# Design review: antibody Fv variants against an N-acetyltransferase domain-containing protein

The target was an N-acetyltransferase domain-containing protein.

Target sequence: MSLHLIKPHARFKESYNNYICELADEERYPLTMDFEHADFDHFLSKLSLYENGSALALGHVACITYWLVEGDEIIGVSNLRPHLNAQILYCGGHIGLGVRPSKRRQNYGSKLLELTIQEAWKLGLEELHIHCYKSNLASAKVIQANNGQLHSEITQDQVIQRYILNKPI

Starting Fv, with the heavy chain (HC) and light chain (LC) each numbered sequentially: VH: EVQLVQSGAEVKKPGSSVKVSCKASGGRFRNFSISWVRQAPGQGLEWMGAIFIRSGITNYAQKFQGRVTITADESTSTAYMELSSLRSEDTAVYYCARIRKMIKLLDYWGQGTLVTVSS VL: NFMLTQPHSVSESPGKTVTISCTRSSGDIGFSPVQWYQQRPGSAPTTVIYEDDERPSGVPDRFSGSIDSSSNSASLTISGLKTEDEADYYCQSHEFSKDNFIFGGGTKLTVL

Computed backbone of the complex, before any changes:
Amino acid sequence: MSLHLIKPHARFKESYNNYICELADEERYPLTMDFEHADFDHFLSKLSLYENGSALALGHVACITYWLVEGDEIIGVSNLRPHLNAQILYCGGHIGLGVRPSKRRQNYGSKLLELTIQEAWKLGLEELHIHCYKSNLASAKVIQANNGQLHSEITQDQVIQRYILNKPI
Amino acid sequence: EVQLVQSGAEVKKPGSSVKVSCKASGGRFRNFSISWVRQAPGQGLEWMGAIFIRSGITNYAQKFQGRVTITADESTSTAYMELSSLRSEDTAVYYCARIRKMIKLLDYWGQGTLVTVSS
Amino acid sequence: NFMLTQPHSVSESPGKTVTISCTRSSGDIGFSPVQWYQQRPGSAPTTVIYEDDERPSGVPDRFSGSIDSSSNSASLTISGLKTEDEADYYCQSHEFSKDNFIFGGGTKLTVL
Repeated sequence: MSLHLIKPHARFKESYNNYICELADEERYPLTMDFEHADFDHFLSKLSLYENGSALALGHVACITYWLVEGDEIIGVSNLRPHLNAQILYCGGHIGLGVRPSKRRQNYGSKLLELTIQEAWKLGLEELHIHCYKSNLASAKVIQANNGQLHSEITQDQVIQRYILNKPI
Repeated sequence: EVQLVQSGAEVKKPGSSVKVSCKASGGRFRNFSISWVRQAPGQGLEWMGAIFIRSGITNYAQKFQGRVTITADESTSTAYMELSSLRSEDTAVYYCARIRKMIKLLDYWGQGTLVTVSS
Repeated sequence: NFMLTQPHSVSESPGKTVTISCTRSSGDIGFSPVQWYQQRPGSAPTTVIYEDDERPSGVPDRFSGSIDSSSNSASLTISGLKTEDEADYYCQSHEFSKDNFIFGGGTKLTVL
């Protein structure tokens, strides 16, 4: 069974519900993980609307949701935001991602980030702003391997590194 | 289901210190981030600072830098706020509140602790 | 750091609509989410609006929030006013560069 990105699909409803259950009281991240999902068809429709930049909540930007899957299981979620507003440019960047609690510290986060960067290049983005916790050395390695340059650091709940990546020639 | 229960009211003399506790329940304490907010009688809400339990990082409002210390004890699921060199204008109700980090919301508040500073 | 300015007090009759403004002094109001808290005397604040216009479960739909970029402000609107809505109302935002929480000065709503 290959590990790959998909766009959200109804066949993974059970795995998604189990992933949410594993999160328990953790904050739901990336953004679309916080959407209501009890009516799963409605949830999927909302994700599609967000991809198209339609019916966005105030202060939100269009985003594409990817699920990292293996077999019948969702391993992680990424949101790719092709266009940033000032808030997200400052903190958040083009890519937000999360890994299912039971799958953490198994290098899935690094794979999810790498695959999402590749999707961004395919969409024709020329420059990516990617932010990661300074303590997340694995993400920093993936960013640097993709020619990422450290732009700045900010302090929030942890120290966050803000990287800029340019599309390879 | 998340609850924040604070210690009882205190009366303090100028120049002393006060330490208010905030016991959390209904979630995994290590995942909490806690703000402290005060409100002087008849006045508005004033943010004092925060602690992010998992990292131990604290962040203090500039006004309170040097006088406030915010700590947490994971073994008792309790956050603390200590304010030193008390003055009469520190008379206030002190609240703890949980932070939703992604949206910067204070979603659950403690009941408040009245601290009276008088000679 | 920016400031959030609210009117000190507003009043209106039951059944009517009131709007409480929250104006940001510098930087775009859209840089961070605006939250609204209700505080009754002797009680801790409770959330009535979060993320500019979202209502927590249990908050009636007569409470609404909005953002106006041209005036650099947020607004809390309460329609069909009830006497139980009489409280202090605070807007809150966030300054990302210092990770500070910023409250407005508060608005006392009187329902006559």

All structures, and all judgments of whether a replacement raised, lowered or preserved binding, were computed rather than measured.

## 1. LC D99E

Predicted binding after LC D99E was far worse than that of the template, meaning the best design so far, here the starting Fv. LC D99 in CDR-L3 had rested against target Q156, but the variant could not be placed reliably on the target. Glutamate kept the charge and added a methylene, which suggested a position sensitive to side-chain length.

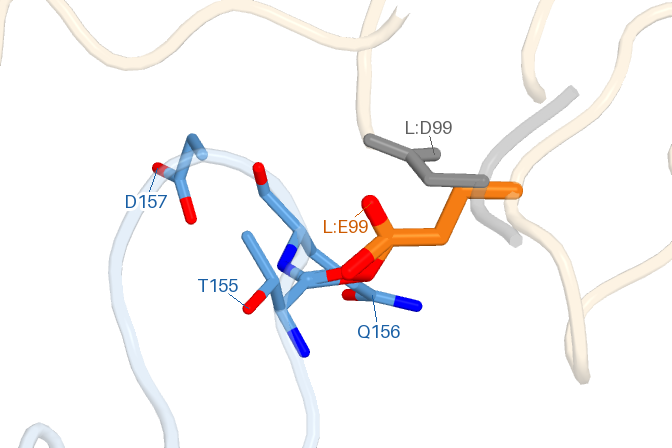
LC D99E is shown with the old side chain in gray, the new one in orange and target T155, Q156 and D157 in blue. Throughout, dashed lines are the polar contacts of just the one model drawn; only those that persist from model to model count as bonds in the text.

## 2. HC R100H with LC S32H, D52M and S97K

Together, HC R100H and LC S32H, D52M and S97K were predicted to disfavor binding strongly. In the template, HC R100 lay against target E27, LC S32 grazed target Q87, LC D52 met target L58, and LC S97 made a backbone hydrogen bond to target Y90. No dependable complex emerged, and with changes spread across several loops, the loss could not be assigned to any one of them.

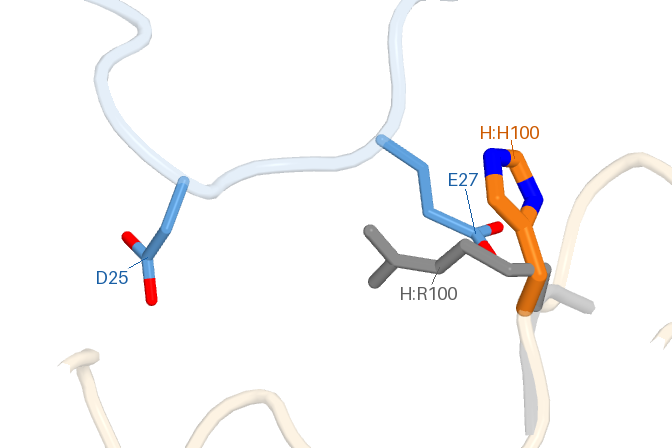
HC R100H is shown near target D25 and E27, with the variant laid onto the template's pose.

## 3. LC H94Q

LC H94Q was expected to weaken binding greatly. LC H94 in CDR-L3 had only brushed target Q156, so its direct contact did not explain why the variant lacked a clear binding position. The histidine ring may have supported the loop's shape in a way that flexible glutamine could not.

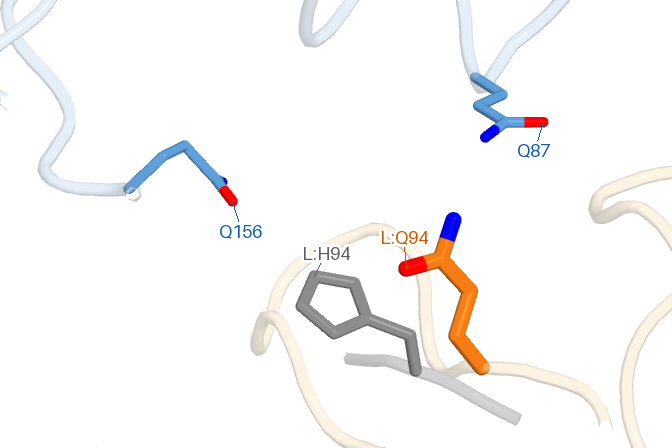
LC H94Q is shown with target Q87 and Q156.

## 4. HC G27K

With HC G27K included, the design was predicted to fall far short of the template. HC G27 in CDR-H1 had made marginal contact with target D25, and the variant's placement was uncertain. Although lysine could in principle pair with that acid, glycine permits backbone angles that other residues resist, and the loop may have needed that freedom.

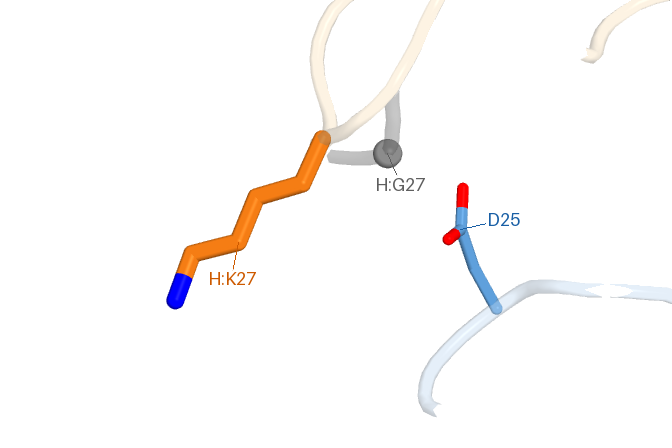
HC G27K is shown beside target D25, with the variant superimposed on the template's pose.

## 5. LC D99L

The LC D99L design had much lower predicted affinity than the template. It gave no trustworthy model of what became of the contact with target Q156. Leucine resembles aspartate in its branching but is nonpolar, so this result and that of LC D99E pointed to a preference for a short, polar side chain.

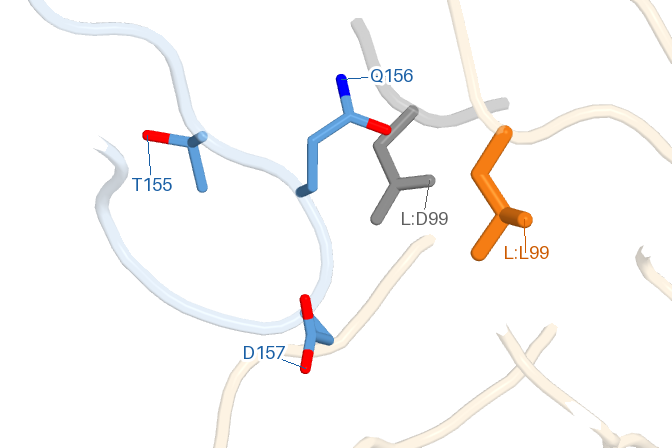
LC D99L is shown with target T155, Q156 and D157.

## 6. HC K101R

According to the modelling, HC K101R decreased binding sharply. HC K101 in CDR-H3 had spanned separate target loops, packing against target E27 and D157, with a backbone hydrogen bond to the former and a salt bridge to the latter. Arginine preserved the charge, yet no convincing arrangement was found. Its longer side chain and broad guanidinium group may have fitted poorly between those acids.

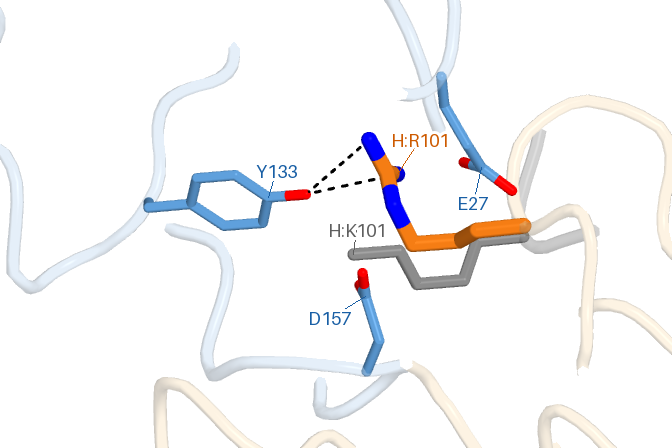
HC K101R is shown with target E27, Y133 and D157.

## 7. LC H94Y

Computed binding after LC H94Y was much poorer than the template's. As with glutamine, the complex was left unresolved, and histidine's faint contact with target Q156 offered little explanation. An aromatic ring alone was apparently insufficient, so histidine's smaller size or ring nitrogens may have mattered.

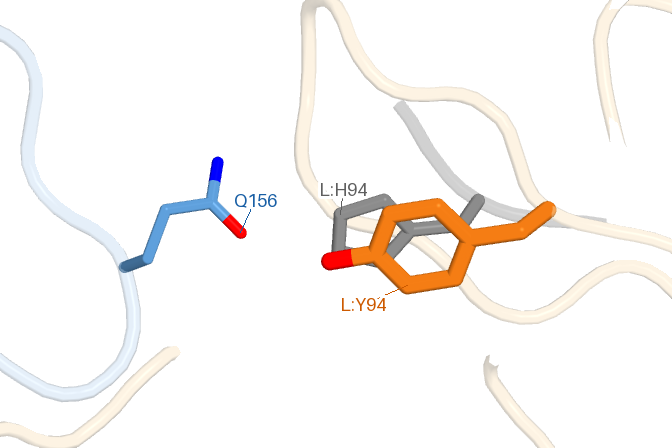
LC H94Y is shown beside target Q156.

## 8. LC S32Y

LC S32Y in CDR-L1 heavily disfavored binding in the prediction. Serine had just reached target Q87, whereas the tyrosine design had no well-defined position on the target. Losing so slight a contact seemed an unlikely cause; the bulky ring may instead have crowded the target or the neighboring binder loops.

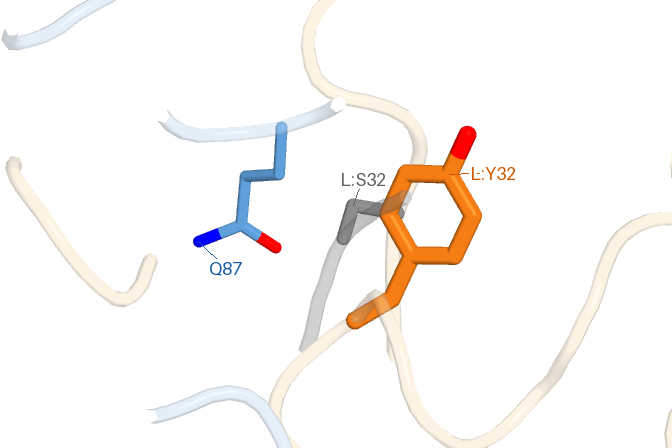
LC S32Y is shown beside target Q87.

## 9. HC I57R and M102S with LC D52I and H94Y

Combining HC I57R and M102S with LC D52I and H94Y was expected to weaken binding severely. HC I57 had packed against target Q158, and LC D52 against target L58. HC M102 had leaned on target Y29 and made a backbone hydrogen bond to target E27. The new contacts could not be modelled reliably. Because LC H94Y had already been very unfavorable alone, this design said little about the other replacements.

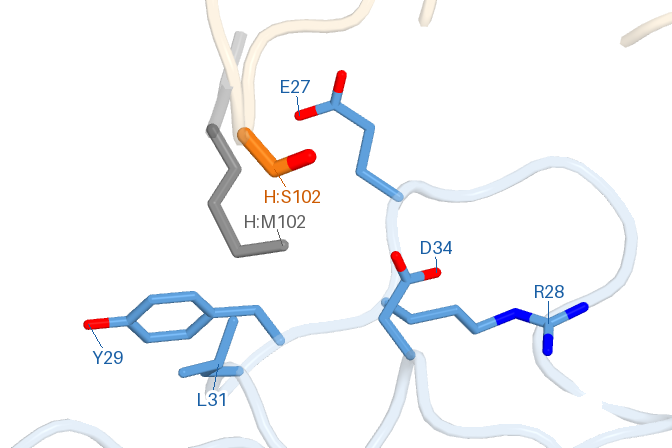
HC M102S is shown with target E27, R28, Y29, L31 and D34, with the variant laid onto the template's pose.

## 10. HC R100I

Carrying HC R100I, the binder was predicted to underperform the template by a wide margin. HC R100 in CDR-H3 had lain along target E27, and no credible complex was obtained without it. Short, branched isoleucine offered neither arginine's reach nor its positive charge, both plausibly useful beside an acidic loop.

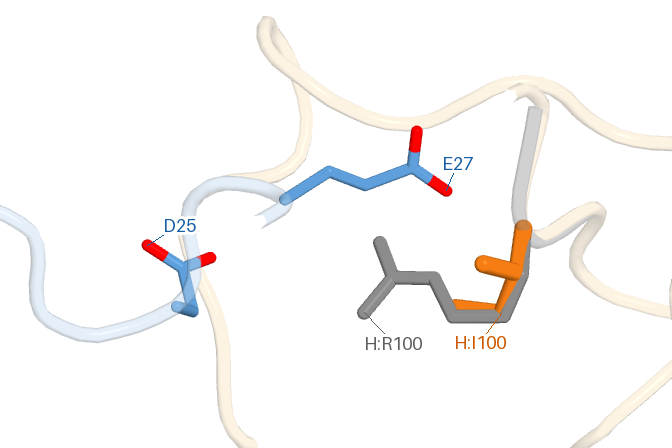
HC R100I is shown near target D25 and E27, with the variant superimposed on the template's pose.

## 11. HC R28W with LC F96E, S97P and D99S

The design with HC R28W and LC F96E, S97P and D99S had far lower computed affinity, leaving the starting Fv as the template. HC R28 had made a backbone hydrogen bond to target D25. LC F96 had packed against target Q87 and Y90, LC F96 and S97 had formed backbone hydrogen bonds to target Q156 and Y90 respectively, and LC D99 had touched target Q156.

The variant's binding mode remained uncertain. Exchanging an aromatic ring for an acid probably cost packing, and proline may have distorted CDR-L3, but neither effect was isolated.

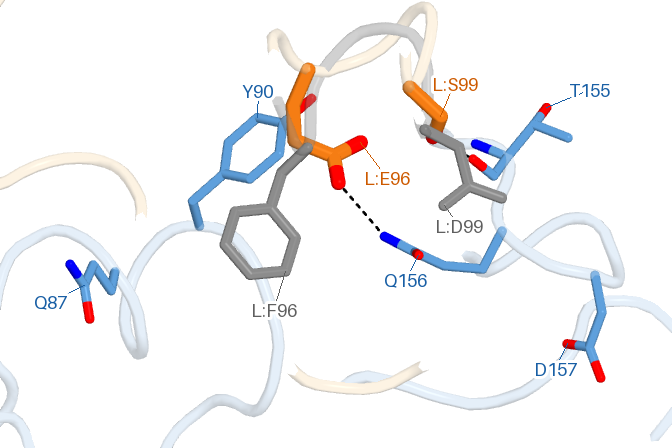
LC F96E and D99S are shown with target Q87, Y90, T155, Q156 and D157.

## 12. HC M102R

According to the structural model, HC M102R increased binding, and this design became the template. Methionine at this CDR-H3 position had packed against target Y29. Arginine kept the backbone hydrogen bond to target E27 but lay against target L31 and D34, forming a salt bridge with the latter. That pairing likely explained the gain, since arginine offered both an aliphatic stem for packing and a charged tip for the acid. Elsewhere, LC F31 gained a backbone hydrogen bond to target Q87, and LC D52 lost its packing against target L58.

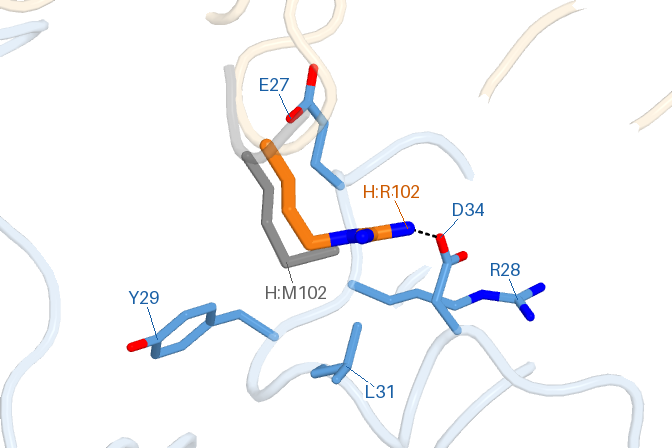
HC M102R is shown with target E27, R28, Y29, L31 and D34.

## 13. LC S97I

Predicted binding after LC S97I was far better than the template's, and the replacement was carried forward with HC M102R. Serine's backbone hydrogen bond to target Y90 gave way to isoleucine packing against the same residue. Neighboring LC F96 added contact with target A86, while LC F31 lost its hydrogen bond to target Q87. Covering the tyrosine with a nonpolar side chain appeared to be worth more than the hydrogen bonds given up.

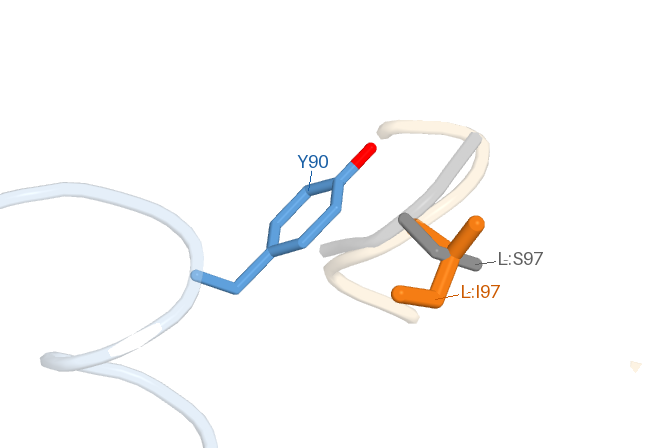
LC S97I is shown beside target Y90.

## 14. HC R28T and F52Y with LC D99N and N100V

As a group, HC R28T and F52Y with LC D99N and N100V favored binding in the prediction, and all were retained. HC R28 only skimmed target D25 in this template, whereas threonine made a backbone hydrogen bond to it. In CDR-H2, HC F52 had packed against target Q156 and D157, and tyrosine kept only the latter contact. LC N99 stayed against target Q156, consistent with a short polar residue sufficing without a charge. Neither residue at LC position 100 touched the target consistently. No single replacement could be credited with the gain.

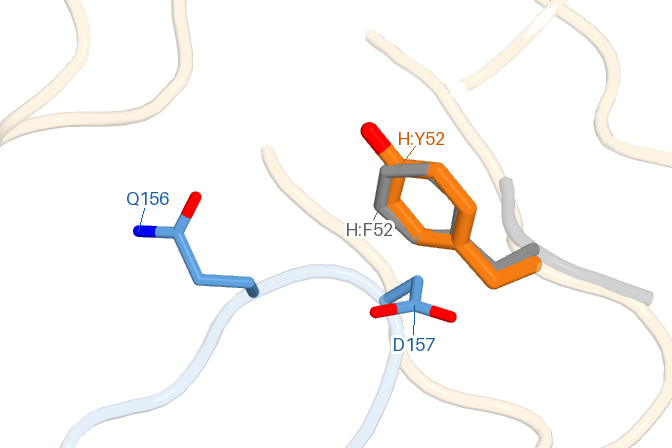
HC F52Y is shown with target Q156 and D157.

## Overall design and target preferences

Design 14 was the best overall, with far better predicted binding than the starting Fv and a confidently modelled interface. It carried HC R28T, F52Y and M102R, and LC S97I, D99N and N100V.

Final sequence: VH: EVQLVQSGAEVKKPGSSVKVSCKASGGTFRNFSISWVRQAPGQGLEWMGAIYIRSGITNYAQKFQGRVTITADESTSTAYMELSSLRSEDTAVYYCARIRKRIKLLDYWGQGTLVTVSS VL: NFMLTQPHSVSESPGKTVTISCTRSSGDIGFSPVQWYQQRPGSAPTTVIYEDDERPSGVPDRFSGSIDSSSNSASLTISGLKTEDEADYYCQSHEFIKNVFIFGGGTKLTVL

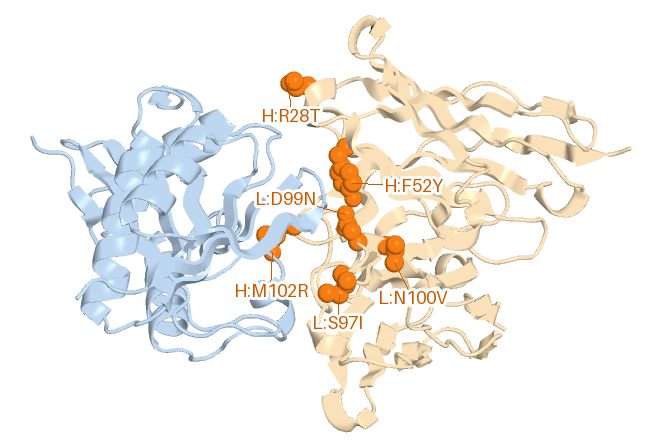
The whole final complex is shown with the target in pale blue, the binder in pale orange and the side chains that differ from the start as orange spheres.

The predictions favored a positively charged CDR-H3 facing the target's acids: HC R100 paired with target E27, HC K101 with target D157, and HC R102 with target D34. In CDR-L3 they favored nonpolar side chains, with LC F96 against the helical target residues A86, Q87 and Y90 and LC I97 against target Y90, along with a short polar residue at LC position 99 beside target Q156. Supporting contacts came from HC T28 at target D25, from HC Y52, S55 and I57 along target T155, D157 and Q158, and from framework LC I67 at target L58.

The predictions argued against isoleucine at HC position 100, leucine at LC position 99, and even the charge-preserving replacements HC K101R and LC D99E. They also favored keeping HC G27, LC S32 and LC H94, where target contact was minimal but every replacement tried greatly reduced computed binding.